The starting design is a 121-residue nanobody with no settled place on its target, a metal-dependent transcriptional regulator from Pumilibacter. All the structures and binding outcomes described here are computed, and none has been measured.

The target sequence, which may be one domain of the protein: MESKSSQLTVSAEDYLEAALVLTLRGERIKVTSIAEMLGVSKPAVTNALESLADKQLLIKRHYGDIFLTEAGKAEAERVYEKHKLLRGFLQSLGVSPQNAEIDCCKIEHDLCDETLNCIKNYMNSRKEI

The starting nanobody: QVQLQESGGGLVQAGGSLRLSCAASGRTSSIYLMGWYRQAPGKERELVATISNSNISYYADSVRGRFTIARDNAKNTVYLQMNSLNPEDTAVYYCNARDILLADPDDPTYWGQGTQVTVSS

Structure prediction before any mutation:
């Protein structure tokens, strides 16, 4: 069983980022919206949101409303900034916008904090000079 | 309980730039999201850009790369730098603020009175 399709699962961080984007757009966080944004099934979204709720990163209220907690907002903002950093870095190397988005999504969960900080410092030193 | 005052609108030639400002006063301590919407004659109000109190920004596709939103939390002021303006950017621009601690859509939403931006060719 060497199928690589199982390696395309969306991480908990991707779900948090999607929730933050909906919030920044002034929209409610809904399973259907997240499923469309991430290209995953509604049951997968439901399971991921339950796991995030168990970690107290989001809460569910009556009638299925979903809200980020303060901890969830903090984690989602960290992920969102990491995503933007890596996308910008790849684009600075000449990668097309479409491929930069795809490749950013593939690598953003695999880099250690040292690598991310070095990339951040490199990008910041370019803008300051 | 929150008042929003826009400034910086006006007439500008295509390709030009404008900087809008919006100062919030009153009970501002819990405002999470500030931003700009615009409404052209005969069109619905549309999102332009938003920014969180942690400086996380979001842009509509039509302005991305041309407009920059910035926020000074100490002054409770948000700015919109608009570059490479074209006539389709002509609209009344409204400042918006939301008191969204947990992304609750029932939290109060505040609007400014609007400032006209006109881009001539």
């Amino acid at each position: 069983m060497e199928s690589k399709s199982s390696q395309l699962t969306v991480s908990a961080e991707d779900y948090l980022e999607a929730a933050l984007v909906l919030t920044l757009r002034g929209e409610r966080i809904k399973v259907t919206s997240i499923a469309e944004m991430l290209g995953v099934s509604k049951p997968a979204v439901t399971n991921a949101l339950e796991s995030l709720a168990d970690k107290q990163l989001l809460i569910k209220r009556h009638y299925g409303d979903i809200f980020l907690t303060e901890a969830g907002k903090a984690e989602a903002e960290r992920v969102y900034e990491k995503h933007k950093l890596l996308r910008g870095f790849l684009q600075s190397l000449g990668v097309s916008p479409q491929n930069a988005e795809i490749d950013c999504c593939k690598i953003e969960h695999d880099l250690c904090d040292e690598t991310l900080n070095c990339i951040k410092n490199y990008m910041n030193s370019r803008k300051e000079i | 309980q929150v008042q929003l005052q826009e400034s910086g609108g006006g007439l500008v030639q295509a390709g030009g730039s404008l900087r809008l400002s919006c100062a919030a006063s009153g009970r501002t301590s819990s405002i999470y999201l500030m931003g700009w919407y615009r409404q052209a004659p005969g069109k619905e109000r549309e999102l332009v850009a938003t920014i969180s109190n942690s400086n996380i920004s979001y842009y509509a596709d039509s302005v991305r790369g041309r407009f920059t939103i910035a926020r000074d939390n100490a002054k409770n002021t948000v700015y919109l730098q608009m570059n490479s303006l074209n006539p389709e950017d002509t609209a009344v621009y409204y400042c918006n603020a939301r008191d969204i601690l947990l992304a609750d859509p029932d939290d109060p939403t505040y609007w400014g009175q609007g400032t006209q931006v006109t881009v001539s060719s």

Residues are numbered sequentially along each chain, not by an antibody scheme. Mutations are always in the binder, whose binding loops are CDR1, CDR2 and CDR3. Each variant is built on and compared with the reference, the best design so far.

The first variant pairs S54->R in CDR2 with R98->G in CDR3. Without a reliable pose, neither original residue has identifiable partners. The variant is predicted to bind worse. It also fails to settle on the target, so there are no contacts to explain the result.

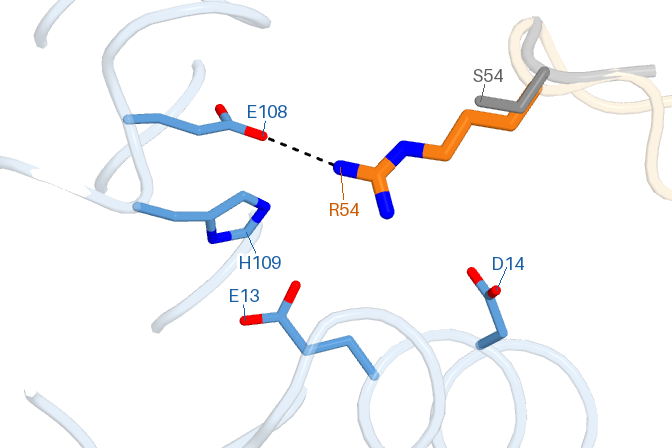
S54->R near target E13, D14, E108 and H109, with the old binder laid onto the new pose, the old side chain gray, the new one orange and target residues blue. Throughout, dashed lines are the polar contacts of just the one model drawn; the description keeps to bonds found in a majority of the models.

Next come S54->T and Y58->T, both in CDR2 and again without known partners. This pair comes out behind the starting design in the prediction. The pose remains uncertain and offers no explanation.

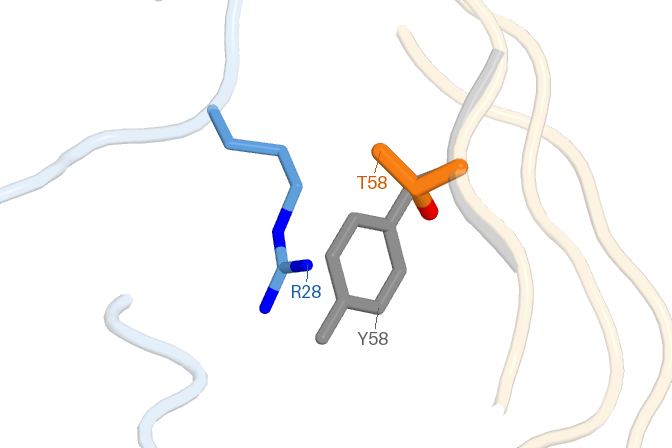
Y58->T beside target R28, with the old binder laid onto the new pose.

T50->Y and S52->K replace small CDR2 residues, neither reliably placed against the target, with larger ones. The change is expected to hurt. No clear binding mode emerges, and the starting design stays the reference.

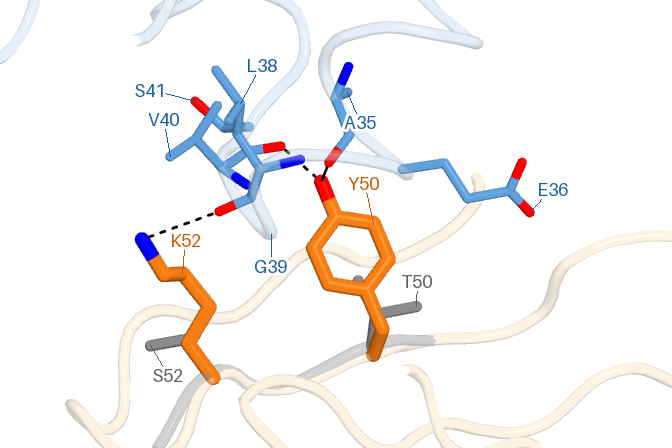
T50->Y and S52->K near target A35, E36 and L38 to S41, with the old binder superimposed on the new pose.

In CDR3, L102->E, D104->E and P105->E put glutamates into a stretch with no defined contacts so far. This variant is predicted to bind far better and becomes the reference. The nanobody now has a well-defined pose: E102 rests against target F67 and forms a salt bridge with target K73, E104 grazes target R61, and E105 has no lasting partner. Acidic side chains plausibly suit this patch and its basic residues, though no single mutation can take the credit.

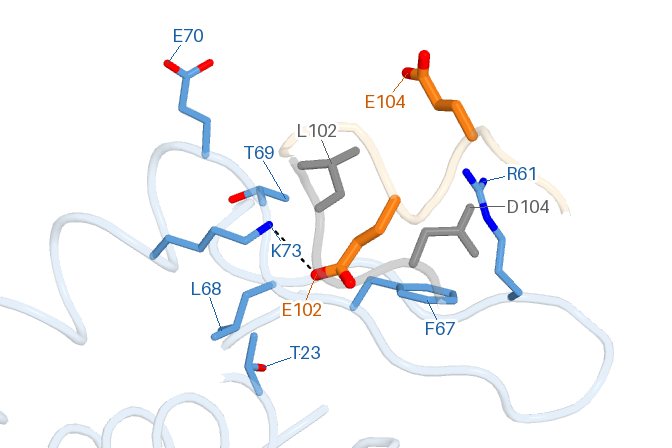
L102->E and D104->E with target residues including R61, F67, E70 and K73.

The next variant combines L33->Y in CDR1 with A103->S in CDR3. L33 lies against target L24, while A103 touches target F67 and hydrogen-bonds through its backbone to target R61. The result is expected to be a weaker binder and is dropped. Y33 reaches target T23 as well as L24, but S103 only brushes the old partners, and binder S52 loses its hydrogen bond to target E77. The larger ring may nudge the neighboring loops out of position.

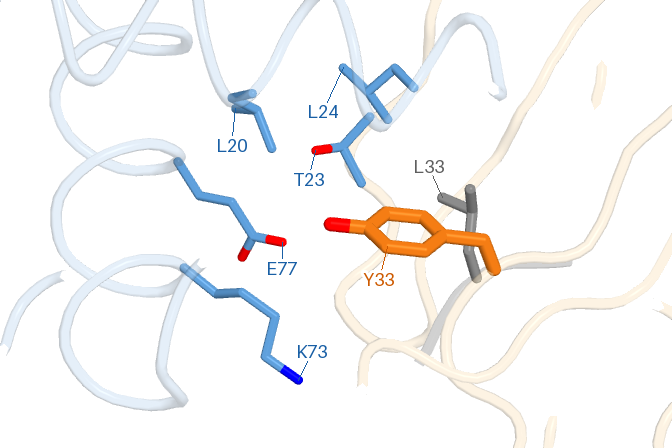
L33->Y among target L20, T23, L24, K73 and E77.

S52->T, I100->V and D107->Q come together. In the reference, S52 hydrogen-bonds to target E77, I100 touches target E70 and makes a backbone hydrogen bond to target K73, and D107 has no stable contact. The prediction puts this variant ahead, and all three mutations are kept. Q107 now lies against target F67, while T52 and V100 only skim the target and binder A103 slips off F67. A neutral glutamine may suit that aromatic surface better than a charged aspartate, but with so much loosened, the contacts explain the gain only partly.

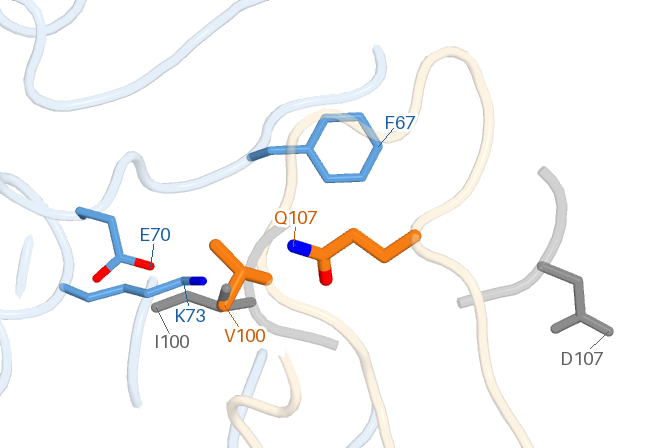
I100->V and D107->Q beside target F67, E70 and K73.

Another variant carries Y32->S in CDR1 with R98->F and L101->R in CDR3. Y32 lies across target K73 and E77 and hydrogen-bonds to the latter, R98 bonds to the backbone of target G26, and L101 leans on target K73. Predicted binding is far worse. S32 hardly reaches K73, F98 finds no regular partner, and R101 meets target E70. Losing the tyrosine and arginine interactions probably outweighs a new hydrogen bond from binder N53 to target K73.

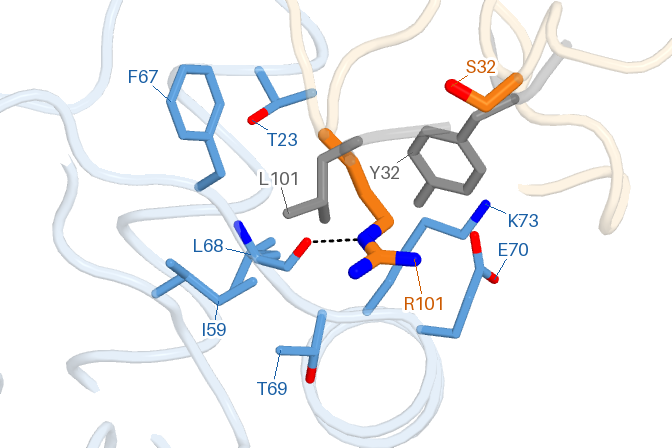
L101->R and Y32->S with target residues including T23, F67, E70 and K73.

Y32->F removes the hydroxyl that bonds to target E77, and Y58->Q replaces a ring resting on target L24 and R25. Together they are expected to hurt badly. The nanobody no longer has a dependable pose, which suggests that the hydroxyl, the Y58 ring or both help hold it in place.

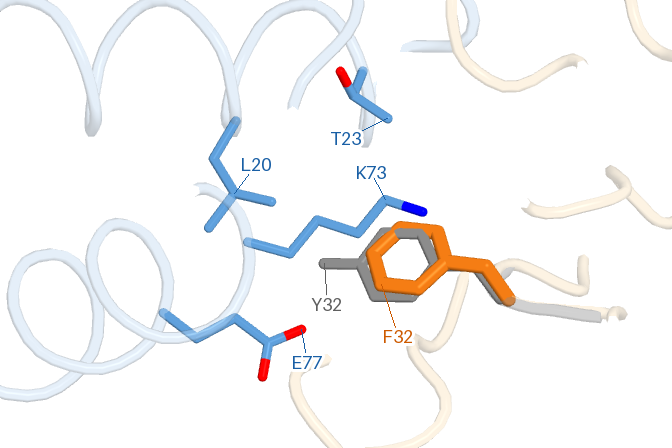
Y32->F near target L20, T23, K73 and E77, with the variant laid onto the earlier design's pose.

S30->G in CDR1 and T109->D in CDR3 change residues that make no consistent contact with the target. This variant is predicted to bind better and takes over as the reference. Neither new residue has a steady partner at this stage, so direct contacts do not account for the gain.

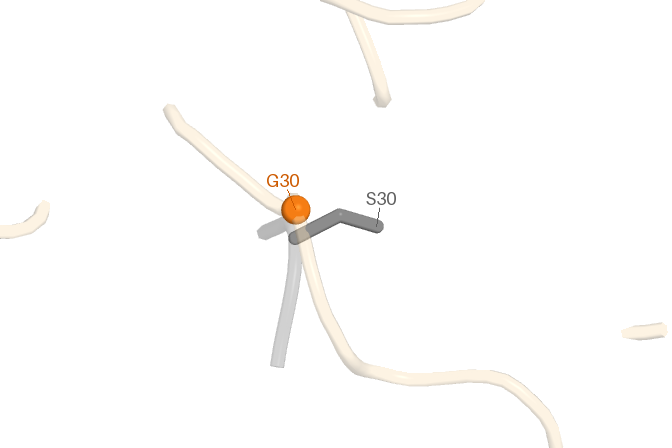
S30->G, with no target residue close enough to be drawn.

Within CDR3, D99->Q alters a residue with no regular target contact, and A103->E alters one that is by now back against target F67. The pair comes out ahead in the prediction and is carried forward. Neither new side chain engages the target steadily. However, binder R98 gains a hydrogen bond to the backbone of target E27 and a contact with target R28, and binder V100 settles against F67. The benefit may therefore be indirect, arising from how the loop sits.

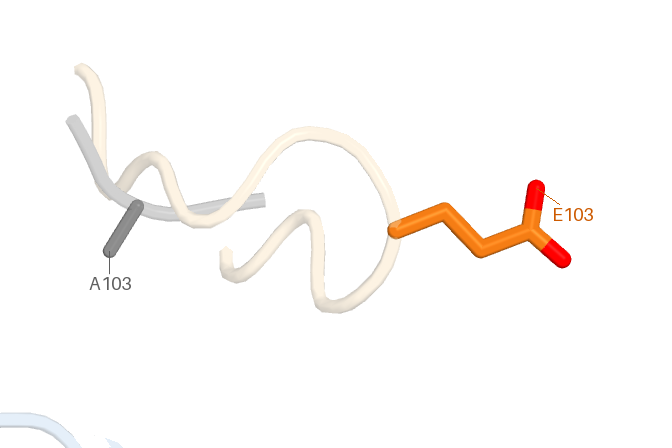
A103->E, with the old binder laid onto the new pose and no target residue near enough to draw.

Y32->R, Y58->F and R98->G involve all three loops. Y32 now touches target L20, T23, K73 and E77, keeping its bond to E77. Y58 covers target L24 and R25, and R98 bonds to the backbone of target G26 and E27. The variant is expected to be a far weaker binder. The pose shifts, with R32 forming a salt bridge to target E70 and a hydrogen bond to the backbone of target L68. F58 retains the old packing, but G98 loses contact, binder L33 leaves L24, and binder D109 loses a salt bridge it had acquired with target R28. The new charge pair apparently cannot replace the original anchors.

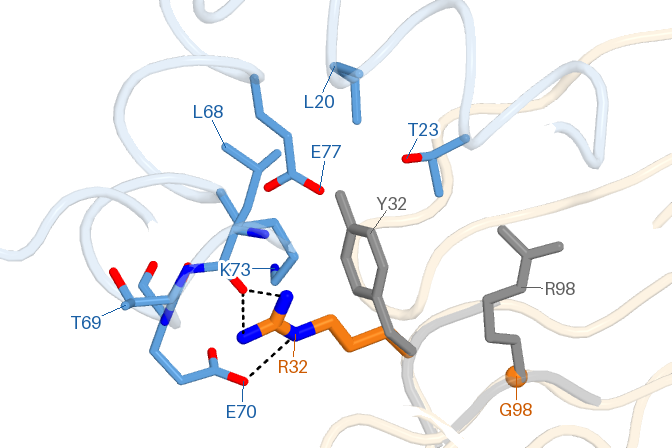
Y32->R and R98->G with target residues including L68, E70, K73 and E77.

In the following variant, I56->H changes a CDR2 residue nestled among target L24, E77, Y80 and E81, while D109->E lengthens the side chain paired with target R28. It falls behind in the prediction. H56 keeps those neighbors and adds a hydrogen bond to E81, but the salt bridge disappears, and binder R98 and Q107 also lose their contacts with R28. That loosening is a likely cause, and it shows that preserving a charge need not preserve its interaction.

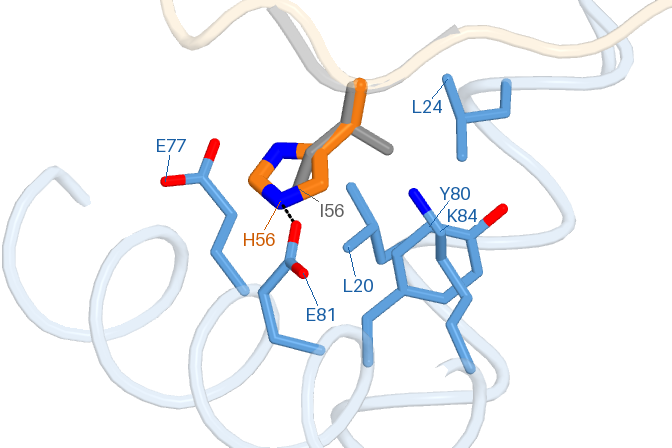
I56->H among target L20, L24, E77, Y80, E81 and K84.

S54->K and I56->W enlarge the serine that hydrogen-bonds to target E77 and the isoleucine beside it, which reaches target L24. The combination is predicted to bind worse. K54 forms a salt bridge with E77, and W56 touches target E77, Y80 and E81 but not L24, which binder T52 now meets. Tryptophan may fit this spot less snugly, and a flexible lysine's salt bridge may be worth no more than the serine's hydrogen bond.

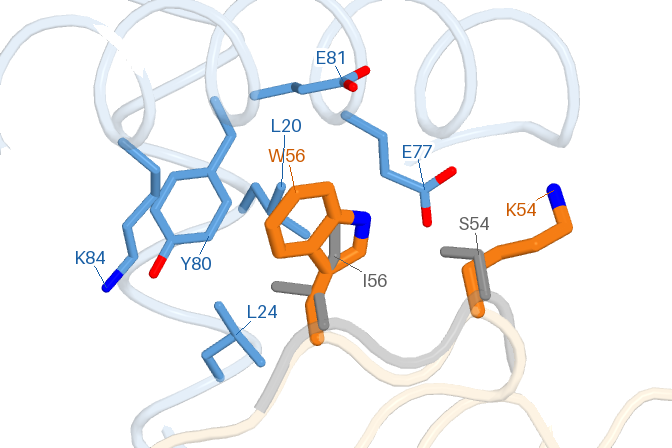
I56->W and S54->K with target L20, L24, E77, Y80, E81 and K84.

The next set is S54->D, L101->E and D109->W. Beforehand, S54 bonds to target E77, L101 just grazes target F67, and D109 pairs with target R28. The prediction leaves this variant far behind. D54 puts a negative charge beside E77, E101 has no stable partner, and W109 trades the salt bridge for contact with target G26. Binder L33, I56 and R98 lose interactions too, although binder S57 gains a backbone hydrogen bond to target K84. Repulsion and the missing charge pair are plausible causes.

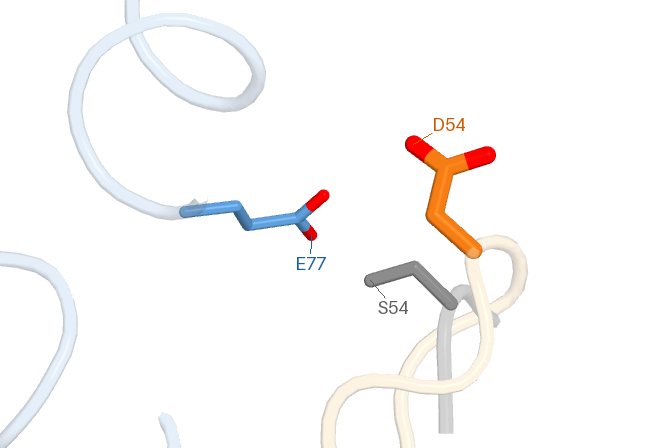
S54->D next to target E77.

Y58->K replaces the ring on target L24 and R25, and E105->P restores the starting proline. By now, E105 lies against target I59, R61 and F67, with a backbone hydrogen bond to R61. A much weaker binder is expected, and no reliable pose remains. Proline restricts the backbone and lacks an amide hydrogen, while lysine has no flat packing surface, so either mutation could be responsible.

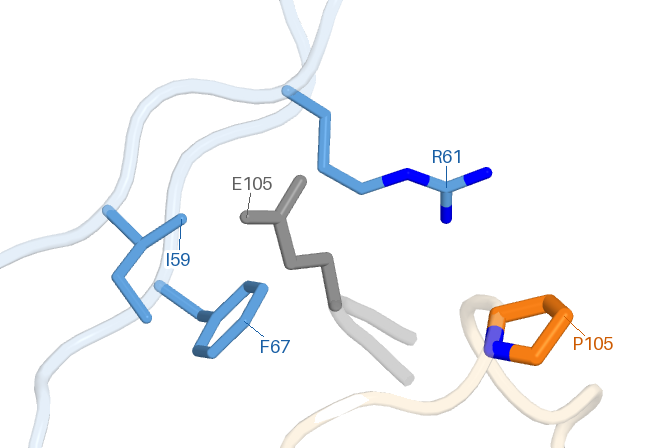
E105->P near target I59, R61 and F67, with the variant laid onto the earlier design's pose.

Y32->Q and V100->E replace the tyrosine spanning target L20, T23, K73 and E77 and the valine touching target F67 and K73. These mutations are expected to hurt, so the reference stands. Both new residues turn to K73, Q32 with a hydrogen bond and E100 with a salt bridge, while binder Q107 comes off F67. These polar links seem a poor exchange for broad packing and the bond to E77.

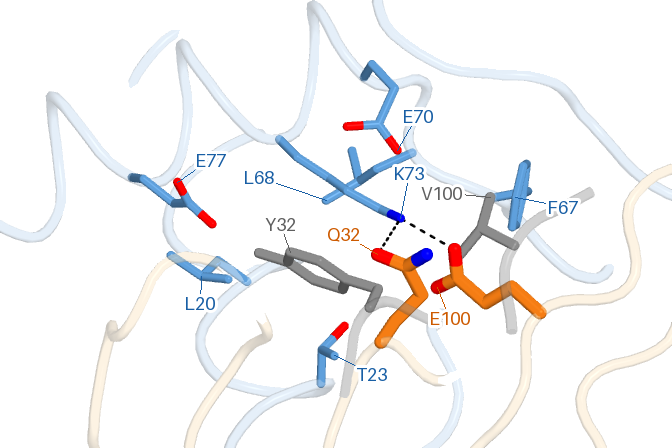
Y32->Q and V100->E with target residues including L20, T23, F67, K73 and E77.

The best design overall is the reference established by D99->Q and A103->E, which also carries S30->G, S52->T, I100->V, L102->E, D104->E, P105->E, D107->Q and T109->D. It is predicted to bind far better than the start, with a confidently modelled interface.

Its sequence: QVQLQESGGGLVQAGGSLRLSCAASGRTSGIYLMGWYRQAPGKERELVATITNSNISYYADSVRGRFTIARDNAKNTVYLQMNSLNPEDTAVYYCNARQVLEEEEDQPDYWGQGTQVTVSS

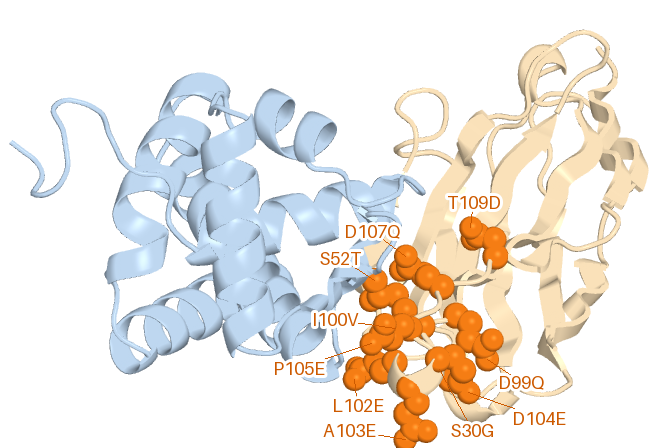
The whole final complex, with the target pale blue, the binder pale orange and side chains that differ from the start as orange spheres.

On the target's helices, the predictions favor hydrophobic packing around L24 together with hydrogen bonds to E77. The binder supplies these with tyrosine at 32, a small neutral serine at 54, aliphatic side chains at 33 and 56, and an aromatic ring at 58. Binder T50 adds a bond to the backbone of target L24, and framework L47 rests on target R25.

Along the target's G26 to R28 loop, the predictions favor arginine at binder position 98 to bond with the backbone and aspartate at 109 to pair with R28. Around target I59, R61 and F67, they favor an acidic CDR3 that also packs, through V100, E102, E105 and Q107. Charge alone does not describe this fit, since E102 ends up bonded to the backbone of target E70 despite their like charges.

The changes to avoid appear to be replacing binder Y32 or R98, removing the ring at 58, putting a charge at 54, adding bulk at 33, 56 or 109, and returning proline to 105. Each was tested only alongside other mutations, so individual blame is uncertain. Across these variants, the predictions favor keeping the established packing and hydrogen bonds over trading them for a new salt bridge.